# Tuning a minibinder against an HxlR-family regulator

The target is an HxlR-family transcriptional regulator from Micromonospora, or possibly one domain of it. Its site is mostly helical, with a hydrophobic patch bordered by polar and charged side chains.

Target sequence: MHYRLSSVQACSLARALDVIGDRWTLLIVRDALQGTTRFDGFLRSLGISRNILTDRLNTLIGVGVLDRVPYQDRPTRHEYHLTDRGRELLPVVLAVTQWGDRHLAARQQPEQRVGRRPGPDARSRWRPRATSS

Starting binder, 93 residues: MALLRTLEELYREFRARGEAYARTFVEFGSVIIDRALEEALEEGNIEAAERVLEIQRRAIELLRSMGDSENARFLVEQAERLRREFEEYRRRR

In silico complex, binder last:
Amino acid sequence: MHYRLSSVQACSLARALDVIGDRWTLLIVRDALQGTTRFDGFLRSLGISRNILTDRLNTLIGVGVLDRVPYQDRPTRHEYHLTDRGRELLPVVLAVTQWGDRHLAARQQPEQRVGRRPGPDARSRWRPRATSS
Amino acid sequence: MALLRTLEELYREFRARGEAYARTFVEFGSVIIDRALEEALEEGNIEAAERVLEIQRRAIELLRSMGDSENARFLVEQAERLRREFEEYRRRR
């Protein structure tokens, strides 16, 4: 039986936290906003367990934040795409990140500014004239 | 073009919220800029590629206007790399 904060707290913040109030969900949304669409992509980025990721993705689909879309038939494989409702979480992710940067970044030692920087080799996936599509 | 759309929304948020969000914009948005340009070029969508680079340029100008030379420098280095990539793509069309 899953505890729902909103059943004992009559406010919209509590209702939101029932969806996004765990350790992983906003990180999943961040990755989706940055273009991650596939299960293994989320796994690699977050180091989250498969069971937890499955549960969080199903919750996000159930509340209309993500759509699950097939992209392959044999075997069937799916992508997870933000809906318009899900994209409205962008300002939320930004605000939480900024608060963390402002108040918690000093706990990272010393001149480290690397945290979640994109990989320095993002160019390693560049393919000159790779597409004619 | 979900990534270009996200980049546009992110830039709008950065403009609205100001310098307190500069580091957040750069860390979050630089990933999107790279991937959106890659996506646009892979699809042959020159208009989208130009729009990605235009948003990046405006972000650099905004950071400079705030005196945030460190974050501006980071995006300038990215922009120099991506501009060369885009110019190579265009020369081969």

All structures here are computed rather than measured, so read every effect on binding as a prediction. Mutations always refer to the binder, and each design is compared with the baseline, the best design so far.

## 1. Phe28His/Phe74Trp

What's Phe28His/Phe74Trp likely to do to binding?

It is predicted to diminish it, so the baseline stays. On binder helix 2, Phe28 nestles against target Arg30, Leu33, Gln34, Leu90 and Leu94. Histidine hydrogen-bonds to target Gln34 and Thr97 but gives up Leu33 and Leu90. Lost hydrophobic packing may outweigh the new contact between Trp74, on binder helix 4, and target Arg127, though neither mutation is isolated.

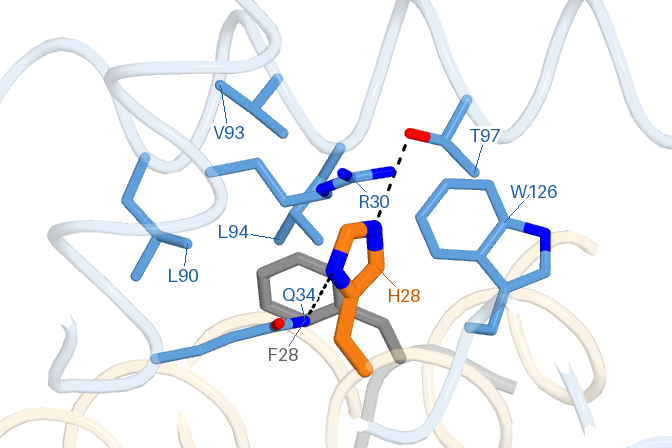
Phe28His near target Arg30, Gln34 and Leu94, with the old side chain gray, the new one orange and target residues blue. Dashes in these pictures mark polar contacts in a single prediction; some don't hold up in repeat predictions, and the text doesn't count them.

## 2. Glu38Asp

True or false: Glu38Asp would cost the binder some of its binding to the target.

False; it is predicted to gain binding and becomes the baseline. The shorter acid on helix 2 keeps the salt bridge to target Arg125. The binder shifts, bringing its Leu41 and Tyr89 against target Trp126 and adding a backbone hydrogen bond between its Ala20 and target Gln98. These additions may explain the gain.

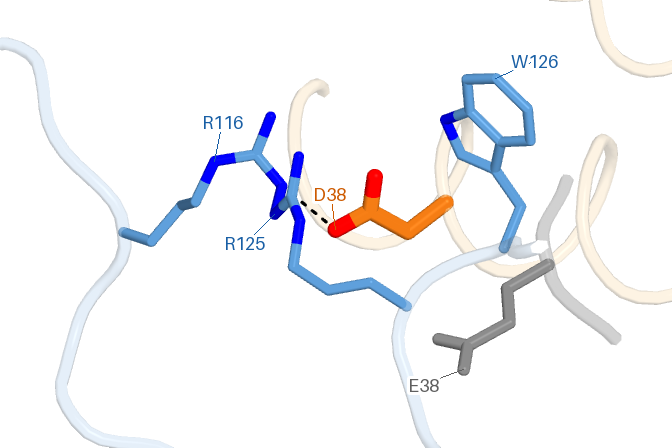
Glu38Asp with target Arg116, Arg125 and Trp126.

## 3. Leu10Arg/Tyr21Asn

Could Leu10Arg/Tyr21Asn boost the binder's affinity for the target?

No, it is predicted to reduce binding sharply and is dropped. Binder Leu10, on helix 1, and Tyr21, on helix 2, both cover target Leu94, with the tyrosine also reaching target Ala95 and Gln98. The variant cannot be placed reliably. Charged or small polar side chains presumably suit this greasy surface poorly.

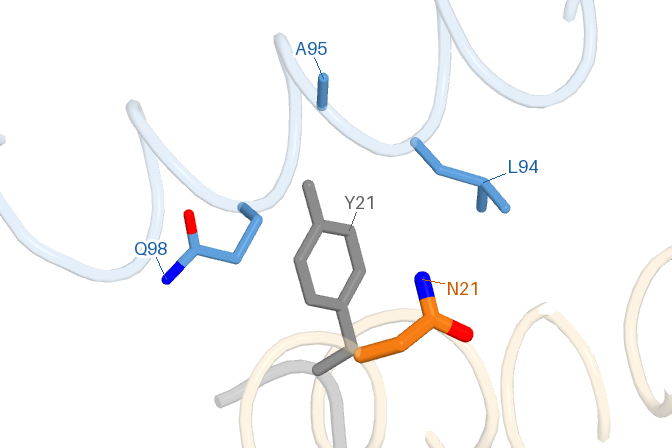
Tyr21Asn laid onto the baseline pose, with target Leu94, Ala95 and Gln98.

## 4. Val31Ile/Asp34Phe

Is Val31Ile/Asp34Phe a gain or a loss for binding, in your view?

Seemingly a loss, as modeled, and it is not kept. On binder helix 2, Val31 rests against target Gln34 and Arg117, whereas isoleucine only grazes that glutamine. Neither residue at binder position 34 finds a steady partner. The pose moves, undoing the contacts gained in design 2.

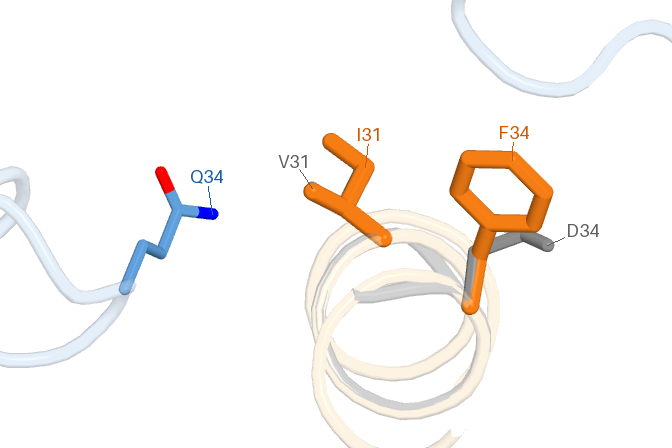
Val31Ile/Asp34Phe near target Gln34, with the old binder laid onto the new pose.

## 5. Leu10Ile/Leu41Phe

Would Leu10Ile/Leu41Phe hurt how this binder sticks to the target?

No, it is expected to have no real effect, and the baseline stands. Binder position 10 still meets target Leu94, and position 41, on binder helix 2, still meets target Trp126. Both replacements are hydrophobic and appear to do the same job as before.

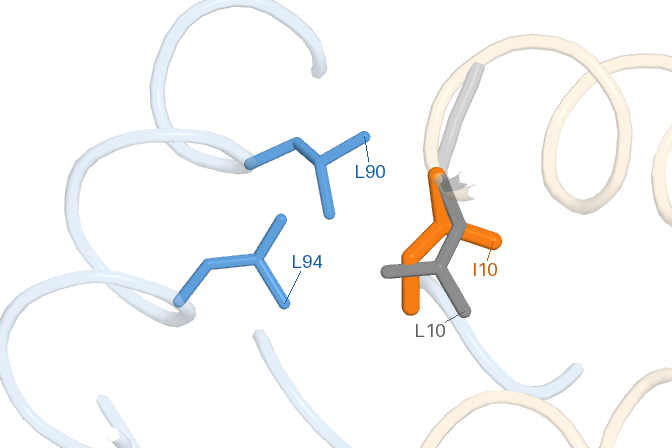
Leu10Ile with target Leu90 and Leu94.

## 6. Ala2Glu/Phe74Val

What's Ala2Glu/Phe74Val likely to do to binding?

Likely nothing, as modeled, so neither mutation is kept. On binder helix 1, position 2 trades a backbone hydrogen bond with target Arg87 for a salt bridge. Binder Val74 loses the contact phenylalanine makes with target Val114. The effects may cancel, or both may be small.

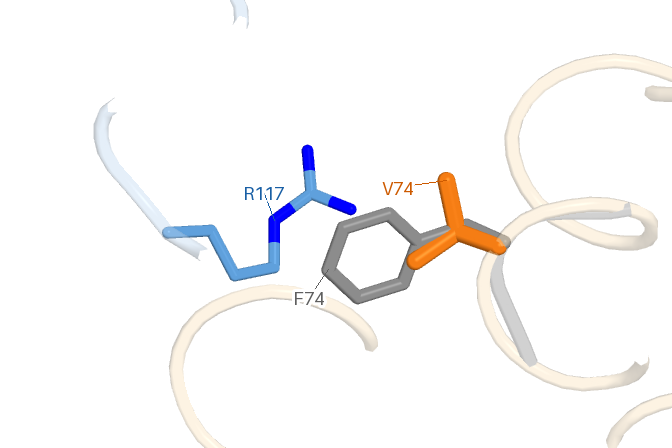
Phe74Val near target Arg117, with the old binder laid onto the new pose.

## 7. Glu42Gly/Glu70Tyr

True or false: Glu42Gly/Glu70Tyr would cost the binder some binding.

False; predicted binding is retained, and the baseline is unchanged. Glycine removes helix 2 packing against target Arg125 and Trp126, while tyrosine on helix 4 loses a faint contact with target Pro110. Binder Leu41 and Tyr89 also leave target Trp126. The contacts do not explain why these losses are tolerated.

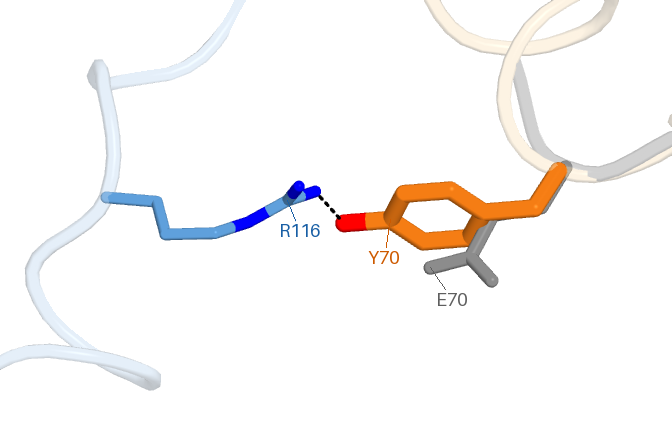
Glu70Tyr near target Arg116, with the old binder laid onto the new pose.

## 8. Glu43Asp

Could Glu43Asp boost affinity for the target?

No, binding is expected to stay level, and the mutation is set aside. Neither acid at this helix 2 position contacts the target steadily, so side-chain length probably matters little.

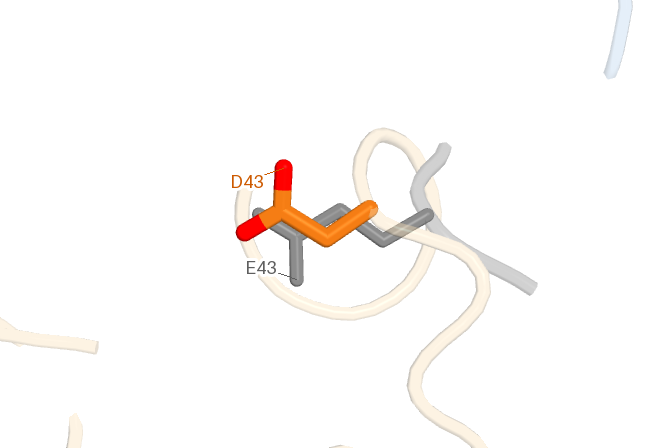
Glu43Asp, with no target residue close enough to draw.

## 9. Ile32Val/Tyr89Trp

Would you call Ile32Val/Tyr89Trp a gain or a loss for binding?

A predicted gain, making this the baseline. The smaller valine on helix 2 still touches target Gln34, and the larger tryptophan on helix 4 still lies against target Trp126. Binder Thr6 gains a hydrogen bond to the backbone of target Leu33. A closer fit is plausible, but neither mutation can be credited alone.

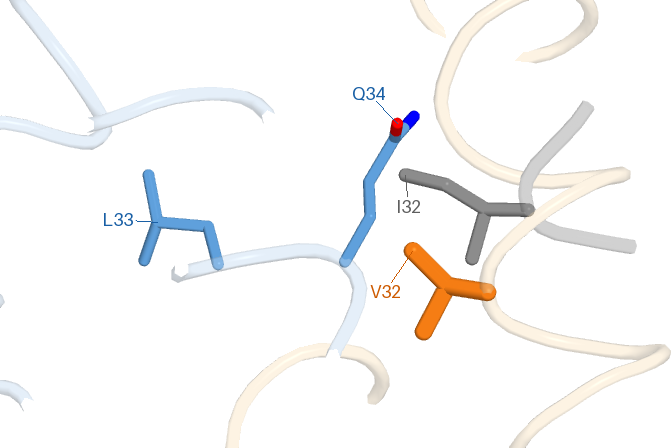
Ile32Val with target Leu33 and Gln34.

## 10. Leu10Ala/Glu27Lys

Would Leu10Ala/Glu27Lys hurt how the binder sticks?

No, it is expected to help, and both mutations carry forward. On binder helix 2, Glu27 sits near another acid, target Asp101; lysine turns that repulsion into a salt bridge. Binder Thr24 gains packing on target Gln98, while the small alanine only brushes target Leu90 and Leu94. Charge reversal is the likelier cause, although it is not tested alone.

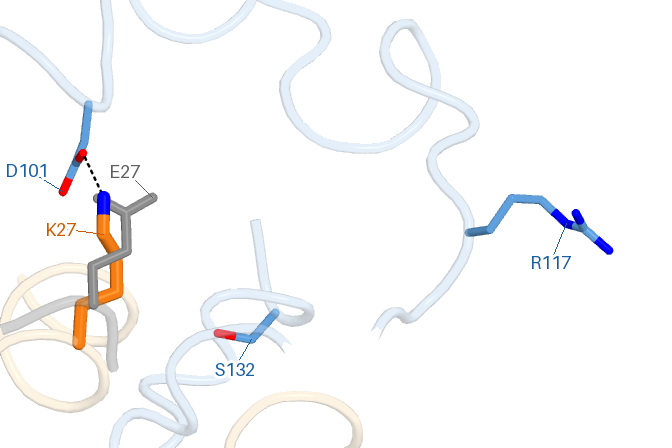
Glu27Lys with target Asp101, Arg117 and Ser132.

## 11. Glu13Gln/Val32Leu

What's Glu13Gln/Val32Leu likely to do to binding?

It is expected to diminish it, so the pair is dropped. On binder helix 1, position 13 keeps target Leu94 but loses Pro91, and binder Leu32 only skims target Leu33 and Gln34. The shifted binder gains some packing but loses its Glu9 salt bridge to target Arg87 and its Thr6 hydrogen bond to target Leu33, which may explain the decline.

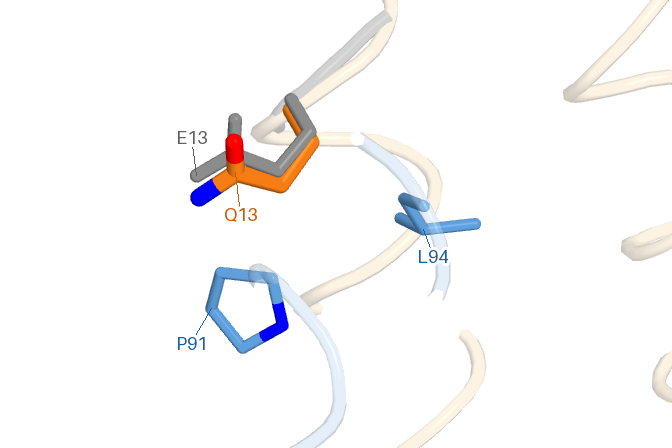
Glu13Gln near target Pro91 and Leu94, with the old binder laid onto the new pose.

## 12. Leu3Phe/Glu9Asp

True or false: Leu3Phe/Glu9Asp would cost the binder some binding.

True, a large loss is predicted, and the baseline stays. On binder helix 1, Phe3 preserves leucine's contacts with target Gln34 and Gly35. Binder Asp9 loses the salt bridge to target Arg87, perhaps because it is too short, although the bulkier ring could also contribute.

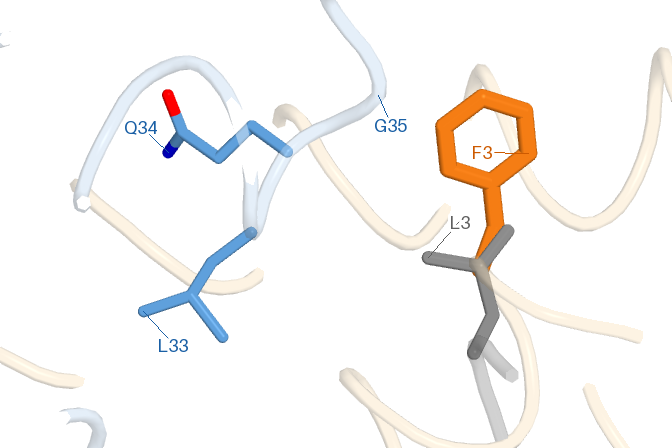
Leu3Phe with target Leu33, Gln34 and Gly35.

## 13. Glu13Gln

Could Glu13Gln alone boost affinity?

No, predicted binding stays level, and glutamate remains. Glutamine packs against target Pro91 and Leu94 just as the acid does, so the charge seems dispensable. This points to Val32Leu, alone or in combination, as the trouble in design 11.

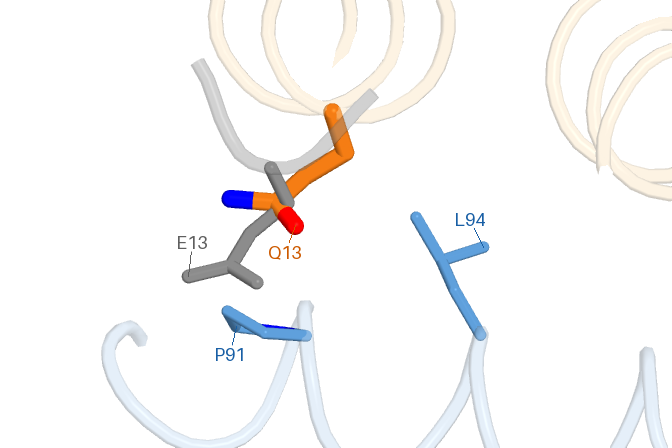
Glu13Gln with target Pro91 and Leu94.

## 14. Glu13Asp/Phe28Met

In your view, is Glu13Asp/Phe28Met a gain or a loss?

Seemingly a large loss in predicted binding, and it is discarded. No reliable pose emerges, so the new contacts are unknown. Aspartate may fall short of target Pro91 and Leu94, and flexible methionine may poorly replace the flat ring among the target's leucines.

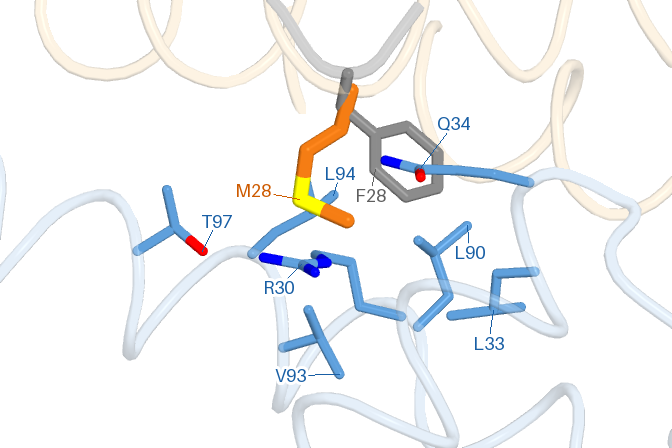
Phe28Met with target Arg30, Leu33, Gln34, Leu90 and Leu94.

## 15. Phe28Tyr

Would Phe28Tyr hurt how this binder sticks to the target?

Yes, it's predicted to hurt badly, so phenylalanine stays. Tyrosine still touches target Gln34, Leu90 and Leu94, but loses Arg30, Leu33 and the backbone hydrogen bond with Gln34. Binder Val32 also leaves target Gln34. Only a hydroxyl is added, suggesting a snug pocket that disfavors polar groups, consistent with histidine in design 1.

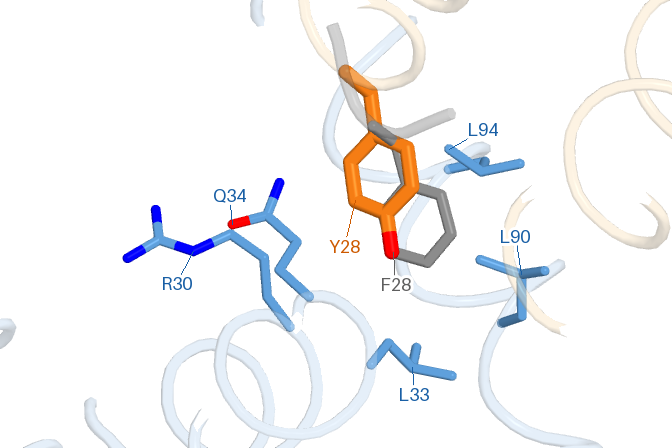
Phe28Tyr with target Arg30, Leu33, Gln34, Leu90 and Leu94.

## 16. Phe74Leu

What's Phe74Leu likely to do to binding?

Likely nothing, as computed, and the baseline holds. Binder Phe74 has no steady partner in this baseline, and leucine merely grazes target Arg113, so the position appears peripheral.

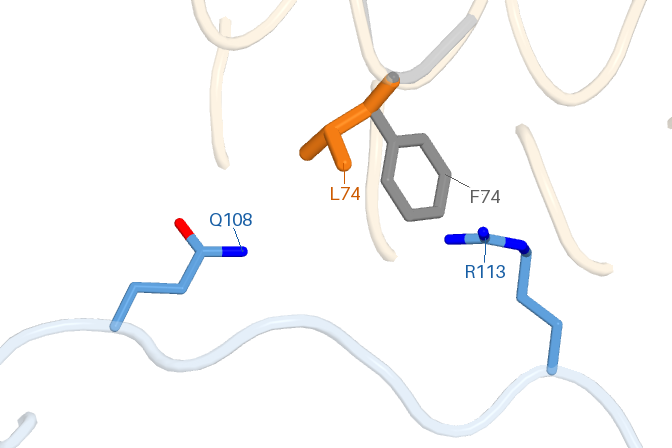
Phe74Leu near target Gln108 and Arg113, with the old binder laid onto the new pose.

## 17. Val31Tyr/Arg35Tyr

True or false: Val31Tyr/Arg35Tyr would cost the binder some binding.

True, predicted binding falls steeply, and the pair is rejected. On binder helix 2, Val31 leans on target Gln34 and binder Arg35 hydrogen-bonds to that residue's backbone. Two bulky rings may crowd this spot, but the variant has no dependable pose to confirm it.

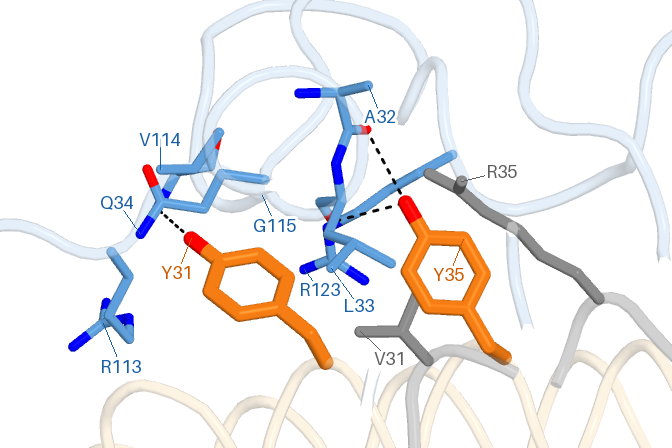
Val31Tyr/Arg35Tyr with target residues including Leu33, Gln34 and Arg113.

## 18. Arg5Gln/Arg23His

Could Arg5Gln/Arg23His boost affinity?

No, modeled binding stays level, so neither is adopted. On helix 1, glutamine gives up a salt bridge to target Asp84 but removes a positive charge beside target Arg87, possibly an even trade. On helix 2, histidine settles against target Asp101, which arginine scarcely reaches.

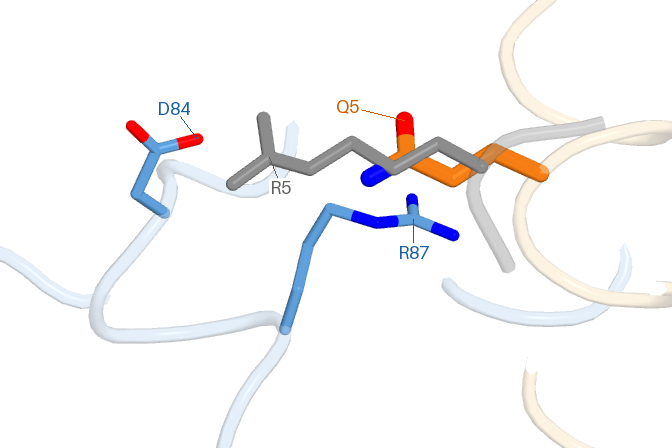
Arg5Gln with target Asp84 and Arg87.

## What this target wants

Design 10 is the best overall, carrying Leu10Ala/Glu27Lys/Ile32Val/Glu38Asp/Tyr89Trp. It is predicted to bind far better than the start, with a confidently modeled interface.

Final sequence: MALLRTLEEAYREFRARGEAYARTFVKFGSVVIDRALDEALEEGNIEAAERVLEIQRRAIELLRSMGDSENARFLVEQAERLRREFEEWRRRR

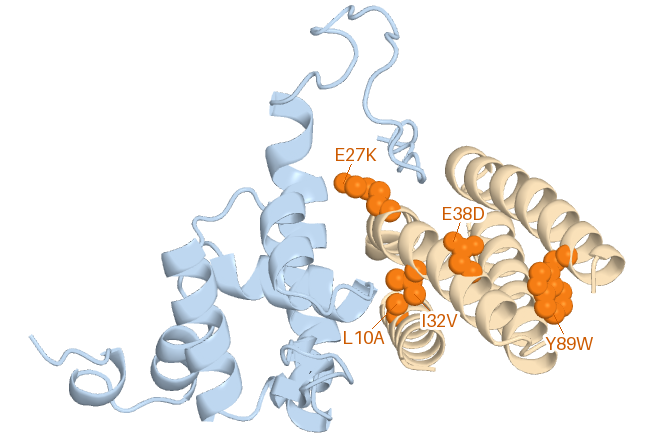
The final complex, with the target pale blue, the binder pale orange and side chains that differ from the start as orange spheres.

The predictions favor an interface carried by binder helices 1 and 2. Binder Phe28 sits among target Leu33, Leu90 and Leu94, while binder Tyr21, Thr24 and a glutamate or glutamine at 13 add cover over target Leu94. Target Gln34 is best served by compact valines at binder positions 31 and 32, alongside the binder's Leu3 and Arg35.

At the rim, the models favor complementary partners: binder Glu9 and Thr6 for target Arg87, and binder Lys27 for target Asp101. Binder Asp38 and Trp89 arrive with predicted gains, yet neither holds a steady contact in the final model.

The predictions argue against polar rings at binder position 28. Less certainly, since the evidence comes from paired mutations, they also disfavor a shorter acid at 9, arginine at 10 with asparagine at 21, and bulkier residues at 31 or 32.